Single substitutions in a minibinder against a bacterial arginine repressor

The target was a bacterial arginine repressor, with the sequence: MEEHTRLRKNERQQHVLNIVSAGNVGSQDQIVEMLAKHGFAATQASVSRDLDELEITKVNGRYVRVANAAAGMPYGNIFIGTAGDSLTVVKCGAGLASALAVKIDAANLDGIVGTIAGDDTIFIAVTGKSVQKRVNRGLRELFDV

The starting minibinder had the sequence: SDEEKERRRKREEFRKELRKELAKAMDEIKDLIRQQKNLSEEEKEERIKRLEENLEKRAEKFIEKAVSQV

Backbone model:
Amino acid sequence: MEEHTRLRKNERQQHVLNIVSAGNVGSQDQIVEMLAKHGFAATQASVSRDLDELEITKVNGRYVRVANAAAGMPYGNIFIGTAGDSLTVVKCGAGLASALAVKIDAANLDGIVGTIAGDDTIFIAVTGKSVQKRVNRGLRELFDV
Amino acid sequence: SDEEKERRRKREEFRKELRKELAKAMDEIKDLIRQQKNLSEEEKEERIKRLEENLEKRAEKFIEKAVSQV
């Protein structure tokens, strides 16, 4: 009995967190498939309860923790930097850059002339160093970083 | 007109600057990925491939869109 249930609920939920944090899944069925690869025979109902208990929700096709969403931070650890005078660089959690870019675009910060999102990186085009400093300040304010 | 020539020159200068800085930034990111001690060589290659697919393939469209705002 105990040997067959040795894989505890906590261990399954840790794998759910790892899967979601990697950002490679967009559905509960995909989470079920990933858990099966790691030896967890989970159902969609089990995954749904795990997501609820871990306070994980789906935003723009990505799973994020509600606490991060409530703090305005469903994007992992955000780092804001520079590349020369013409680019602001924003780093985030894997798979979260597209959602973060939507948030940045919606903020309509003055001075942004272009945005491109990869997997964990966003490049923001600006026309010079003074604009870059203003945009970076706006981004830090927007994301409380 | 002289004003149109100056605007065209500024746009071309911005395009060159943006292309240069973007290429440098992407190369630096690839180098950081290669330096990750906790990633296998397969994982490093996968991340570099995703960078190339998501950013490098779209870089010129991003640059031209940004230039059009100048």
């Amino acid at each position: 009995m105990e040997e067959h249930t040795r894989l505890r609920k906590n261990e399954r939920q840790q794998h759910v967190l790892n899967i979601v944090s990697a950002g490679n899944v967009g559905s509960q069925d995909q989470i079920v498939e990933m858990l099966a690869k790691h030896g967890f025979a989970a159902t969609q109902a089990s995954v749904s309860r795990d997501l609820d208990e871990l306070e994980i929700t789906k935003v723009n096709g990505r799973y994020v923790r509600v606490a991060n969403a409530a703090a305005g931070m469903p994007y992992g650890n955000i780092f804001i930097g520079t590349a020369g005078d013409s680019l602001t660089v924003v780093k985030c959690g894997a798979g979260l850059a597209s959602a973060l870019a939507v948030k940045i675009d919606a903020a309509n910060l003055d001075g942004i002339v272009g945005t491109i999102a990869g997997d964990d990186t966003i490049f923001i085009a600006v026309t010079g160093k003074s604009v870059q400093k203003r945009v970076n300040r706006g981004l830090r304010e927007l994301f409380d970083v | 007109s002289d004003e149109e020539k100056e605007r065209r020159r500024k746009r071309e200068e911005f395009r060159k600057e943006l292309r240069k800085e973007l290429a440098k930034a992407m190369d630096e990111i690839k180098d950081l990925i290669r330096q990750q001690k906790n990633l296998s060589e397969e994982e490093k290659e996968e991340r570099i491939k995703r960078l190339e697919e998501n950013l490098e393939k779209r870089a010129e469209k991003f640059i031209e869109k940004a230039v059009s705002q100048v």

Every structure and every judgement of binding below was predicted by computation, and none was measured.

The first mutant, I29L, gave a large predicted gain over the starting design. In the binder's first helix, I29 had rested against F123 of the target; leucine kept that contact and also reached the target's T121. The two side chains are equally large and similarly hydrophobic, so the benefit probably came from shape, with leucine branching farther from the backbone and fitting this patch better. The mutant became the incumbent.

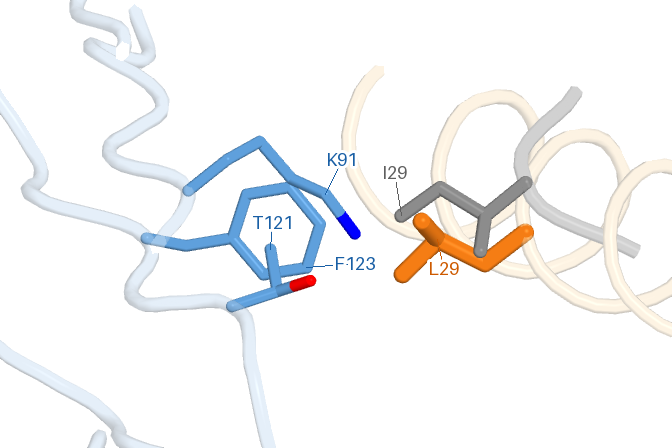
I29L beside target residues K91, T121 and F123, with the old side chain in gray, the new one in orange and the target's residues in blue. Each close-up shows one of several predicted models, with close polar atoms joined by dashes; the description keeps to bonds found in a majority of the models.

A66V, in the second helix, was predicted to be neutral. Alanine had touched the target's V113, and valine touched both V113 and A125. Elsewhere, the binder's E21 gained hydrogen bonds to target D85 and S86, while its F14 lost contact with V113 and its F62 with L87 and A125. The extra bulk seemed to redistribute contacts without improving the overall fit, and alanine was retained.

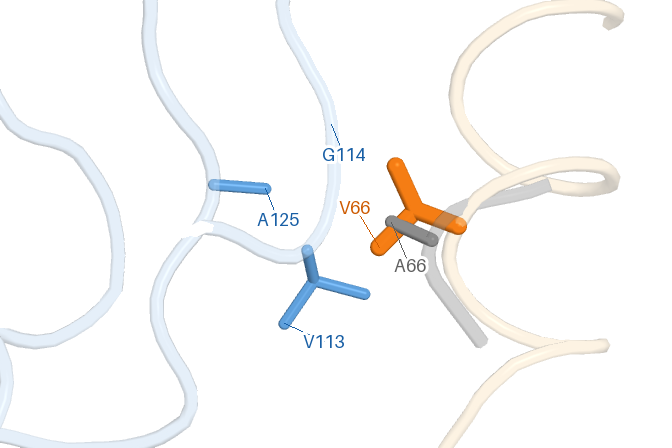
A66V with target residues V113, G114 and A125.

With V70N, computed binding went down sharply. The binder's C-terminal valine, just beyond the second helix, had only grazed the target's T127, whereas asparagine lay more fully against it. Closer contact would not by itself suggest a loss, so the contacts left this result unexplained. Valine stayed.

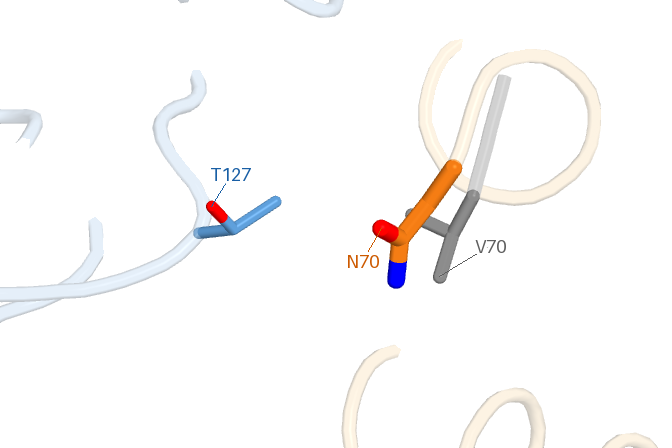
V70N near target T127, with the old binder superimposed on the new pose.

The N54Q mutant was much less likely to bind, by the model, and was set aside. N54, in the second helix, had sat against G118 in a target loop. Glutamine preserved this contact and added a hydrogen bond to the backbone of the target's D119. The longer side chain may have been awkward to accommodate so close to the loop, at a cost that the new bond did not repay.

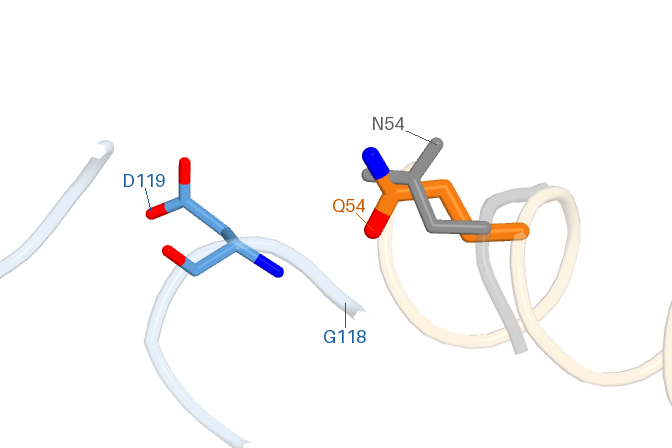
N54Q and target residues G118 and D119, with the old binder overlaid on the new pose.

Q69V left computed binding essentially unchanged. At the end of the second helix, glutamine and valine both leaned on the target's V113. A fully hydrophobic partner for that valine brought no evident advantage, which suggested that this contact made few chemical demands. The incumbent kept Q69.

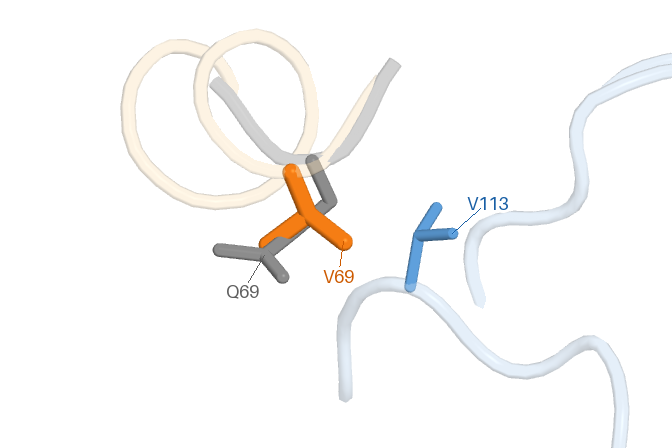
Q69V next to target V113.

L29D was expected to hurt. Aspartate gave up leucine's contacts with target T121 and F123 and formed a salt bridge with the target's K91 instead. The binder's R47 also paired with target D120, and its R50 came against D119. Exposed salt bridges often contribute little because water competes for both charges, and these apparently could not replace hydrophobic cover over F123. Leucine remained.

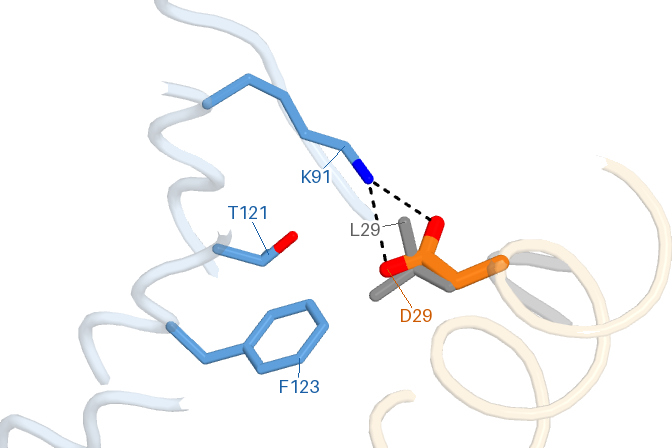
L29D among target residues K91, T121 and F123, with the old binder placed on the new pose.

A large predicted loss followed from N54D, which was discarded. Aspartate no longer rested on the target's G118 and made only glancing contact with D119. The binder's L29 gained a contact with target K91, but its L18 lost one with L87. Since aspartate is nearly the same shape as asparagine, a plausible cause was its negative charge beside the target's acidic D119 and D120. Together with N54Q, this suggested that the position needed a side chain both short and neutral.

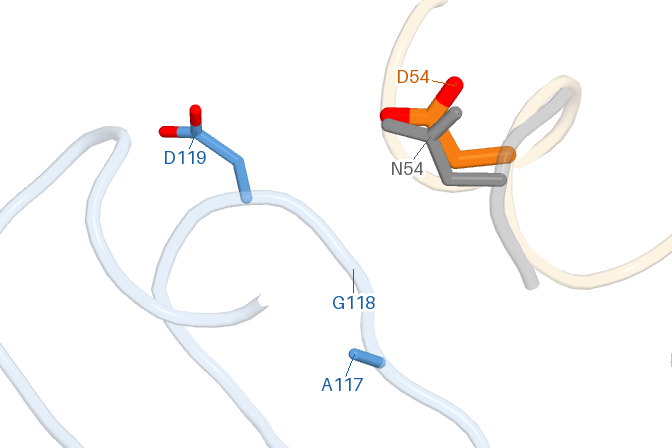
N54D alongside target residues A117, G118 and D119.

A66R was predicted to be strongly deleterious. Alanine had fitted against the target's V113, but with arginine the model could not place the binder reliably, so no new contacts could be assigned. A site that had accepted valine probably had no suitable room for a long, charged side chain. The incumbent was unchanged.

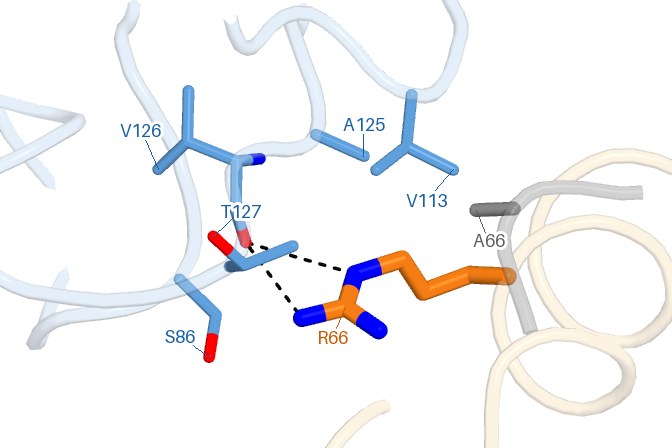
A66R with target residues S86, V113, A125, V126 and T127.

Computed binding went down with E21W. Glutamate, in the first helix, had touched G84 in a target loop, and tryptophan covered A83 as well. The binder's L29 and L55 also picked up contacts with target K91 and T121, respectively. These additions did not account for the loss, although so large a ring may have been poorly suited to a loop that offers mainly backbone and small or polar side chains. E21 was kept.

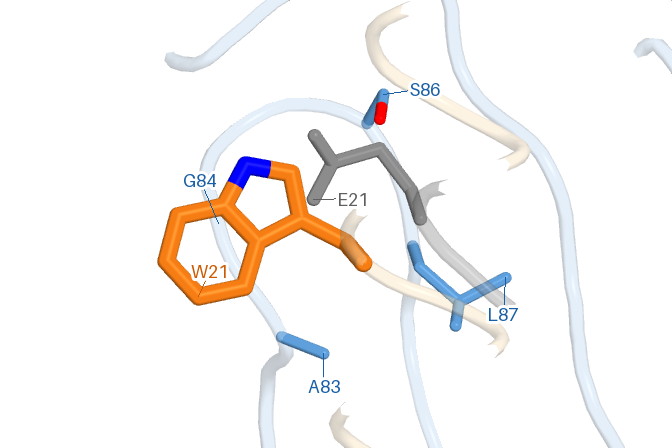
E21W near target residues A83, G84, S86 and L87.

R47Y was expected to hurt considerably, and it was not adopted. R47, in the second helix, had made no consistent contact with the target, and the tyrosine mutant yielded no dependable model of the complex. The contacts therefore offered no explanation. Arginine might have supported the binder's own fold or supplied a useful charge near the target's acidic loop, but neither role was established.

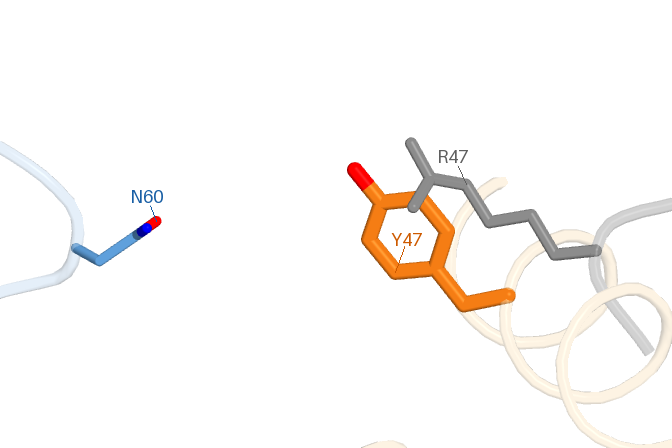
R47Y shown with target N60.

L18N also made the binder far less likely to bind, by the model. From the first helix, L18 had lain against target S86, L87 and A125, whereas the asparagine mutant had no well-defined bound position. Burying an amide against this largely nonpolar patch would cost its hydrogen bonds to water with little in return, which probably explained the result. Leucine was retained.

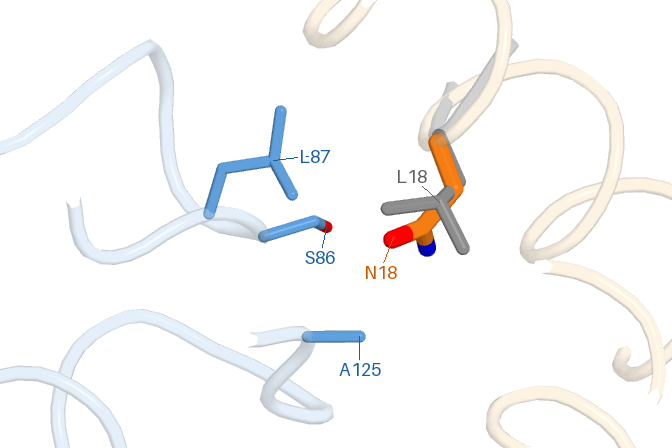
L18N with target residues S86, L87 and A125, the mutant superimposed on the earlier design's pose.

L22V brought a predicted gain. Valine contacted the same target residues from the first helix as leucine had, L87 and F123. Meanwhile, the binder's E21 came against target S86 and formed hydrogen bonds to the backbone of D85 and S86, and its F14 lost contact with T127. The smaller side chain may have let the helix settle more comfortably while preserving hydrophobic packing. Similar E21 bonds had appeared with A66V to no predicted benefit, so they were unlikely to be the whole reason. The incumbent now carried I29L/L22V.

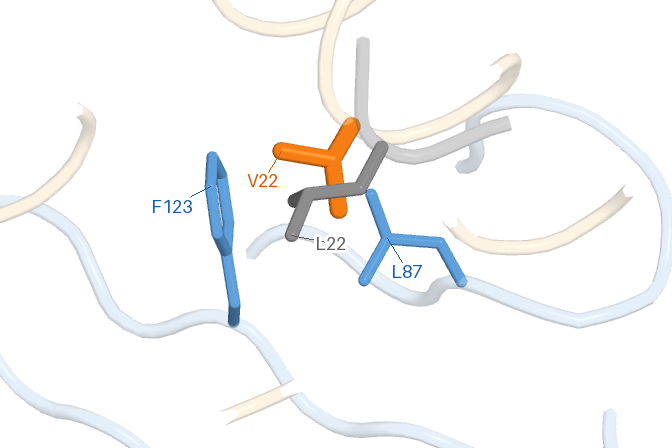
L22V against target residues L87 and F123.

Against this new incumbent, Q69N made no appreciable difference to computed binding. Asparagine maintained glutamine's contact with the target's V113 and added a hydrogen bond to that residue's backbone. At the exposed end of a helix, such a bond may merely replace one to water. Three different side chains had now served about equally here, and Q69 stayed.

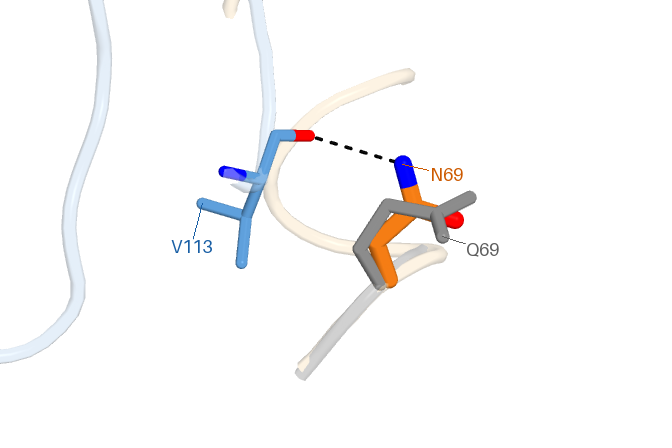
Q69N beside target V113, with the old binder overlaid on the new pose.

For L55S, the predicted loss was large. L55 had projected from the second helix onto four target residues, I116, G118, T121 and F123, and with serine the binding mode became uncertain. A small polar side chain could hardly fill the same space, and it probably left I116 and F123 poorly covered. The substitution was dropped.

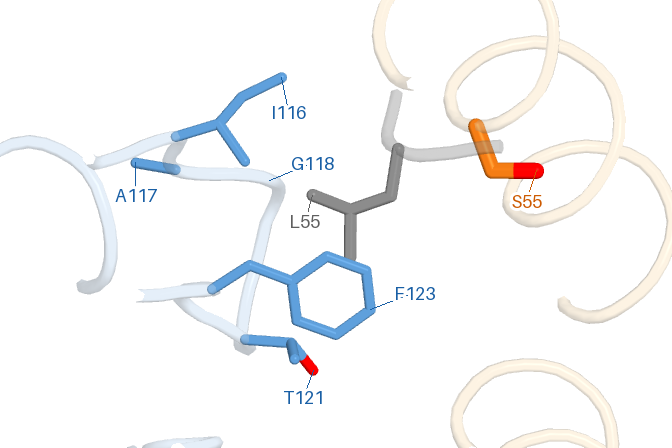
L55S and target residues I116, A117, G118, T121 and F123, with the mutant placed on the earlier design's pose.

Computed binding fell steeply with R58I. Arginine, one turn farther along the second helix, had both lain against the target's I116 and formed a hydrogen bond to the backbone of A117. Isoleucine preserved only the contact with I116. Arginine's long aliphatic stem and polar tip seemed well matched to a strand that presents a hydrophobic side chain beside an available backbone group, and R58 was kept.

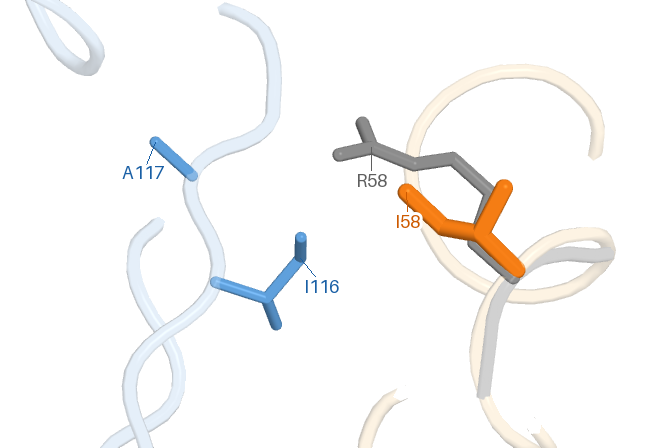
R58I with target residues I116 and A117.

E21H was predicted to be neutral. In the incumbent, glutamate touched target A83, G84, S86 and L87 and formed hydrogen bonds to the backbone of D85, S86 and L87. Histidine retained the contacts with A83 and G84 and made a hydrogen bond to S86, while the binder's F14 regained target T127. Glutamate's backbone bonds thus appeared replaceable, and a compact polar ring was tolerated where tryptophan had carried a penalty. The substitution was not carried forward.

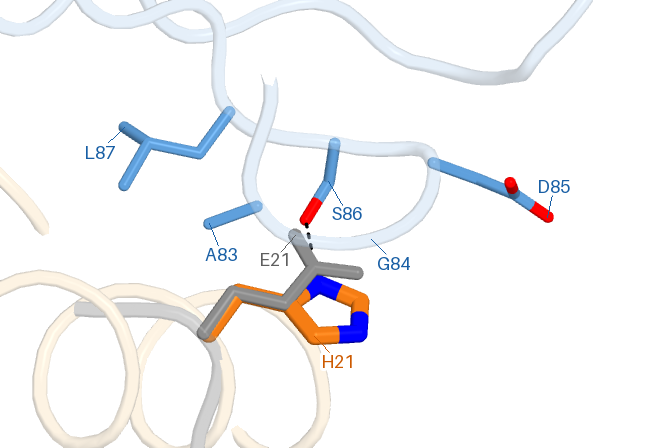
E21H near target residues A83, G84, D85, S86 and L87.

The best design overall was I29L/L22V, which had a confidently modelled interface and was far more likely to bind than the starting design, by the model. Its sequence was: SDEEKERRRKREEFRKELRKEVAKAMDELKDLIRQQKNLSEEEKEERIKRLEENLEKRAEKFIEKAVSQV

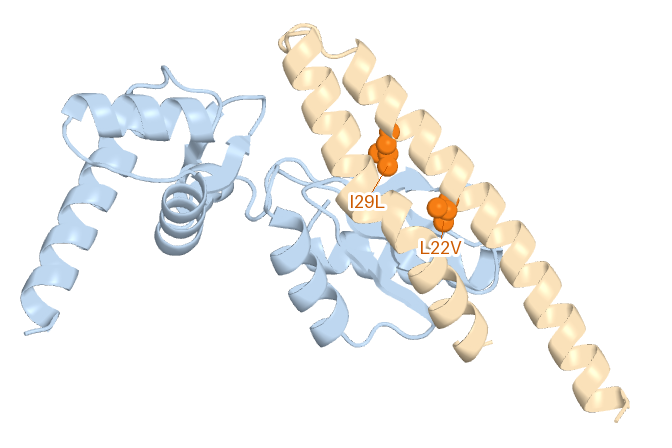
The whole final complex, with the target in pale blue, the binder in pale orange and the substituted side chains, V22 and L29, as orange spheres.

Taken together, the predictions favored two helices presenting well-fitted hydrophobic side chains to the target's strands, especially L87, I116, F123 and A125. On the binder, this meant leucine at 18 and 55, leucine in preference to isoleucine or aspartate at 29, and valine in preference to leucine at 22. The binder's F62 spanned six target residues, A25 and M26 also touched F123, and F14 met V126, but these positions were not varied, so their importance rested on the modelled structure alone.

Around this core, the predictions favored specific polar residues on the binder: arginine at 58 to reach the backbone of target A117, and the short, neutral asparagine at 54 against target G118. Binder position 66 accepted alanine or valine, position 21 glutamate or histidine, and position 69 glutamine, valine or asparagine. R47 and V70 were best left alone, for reasons that the contacts did not reveal. The changes to avoid were polar or charged replacements in the hydrophobic core, a longer or acidic side chain at 54, arginine at 66 and tryptophan at 21. An added hydrogen bond or salt bridge was not in itself enough to raise computed binding, and both predicted gains came from exchanging one aliphatic side chain for another beside the target's F123.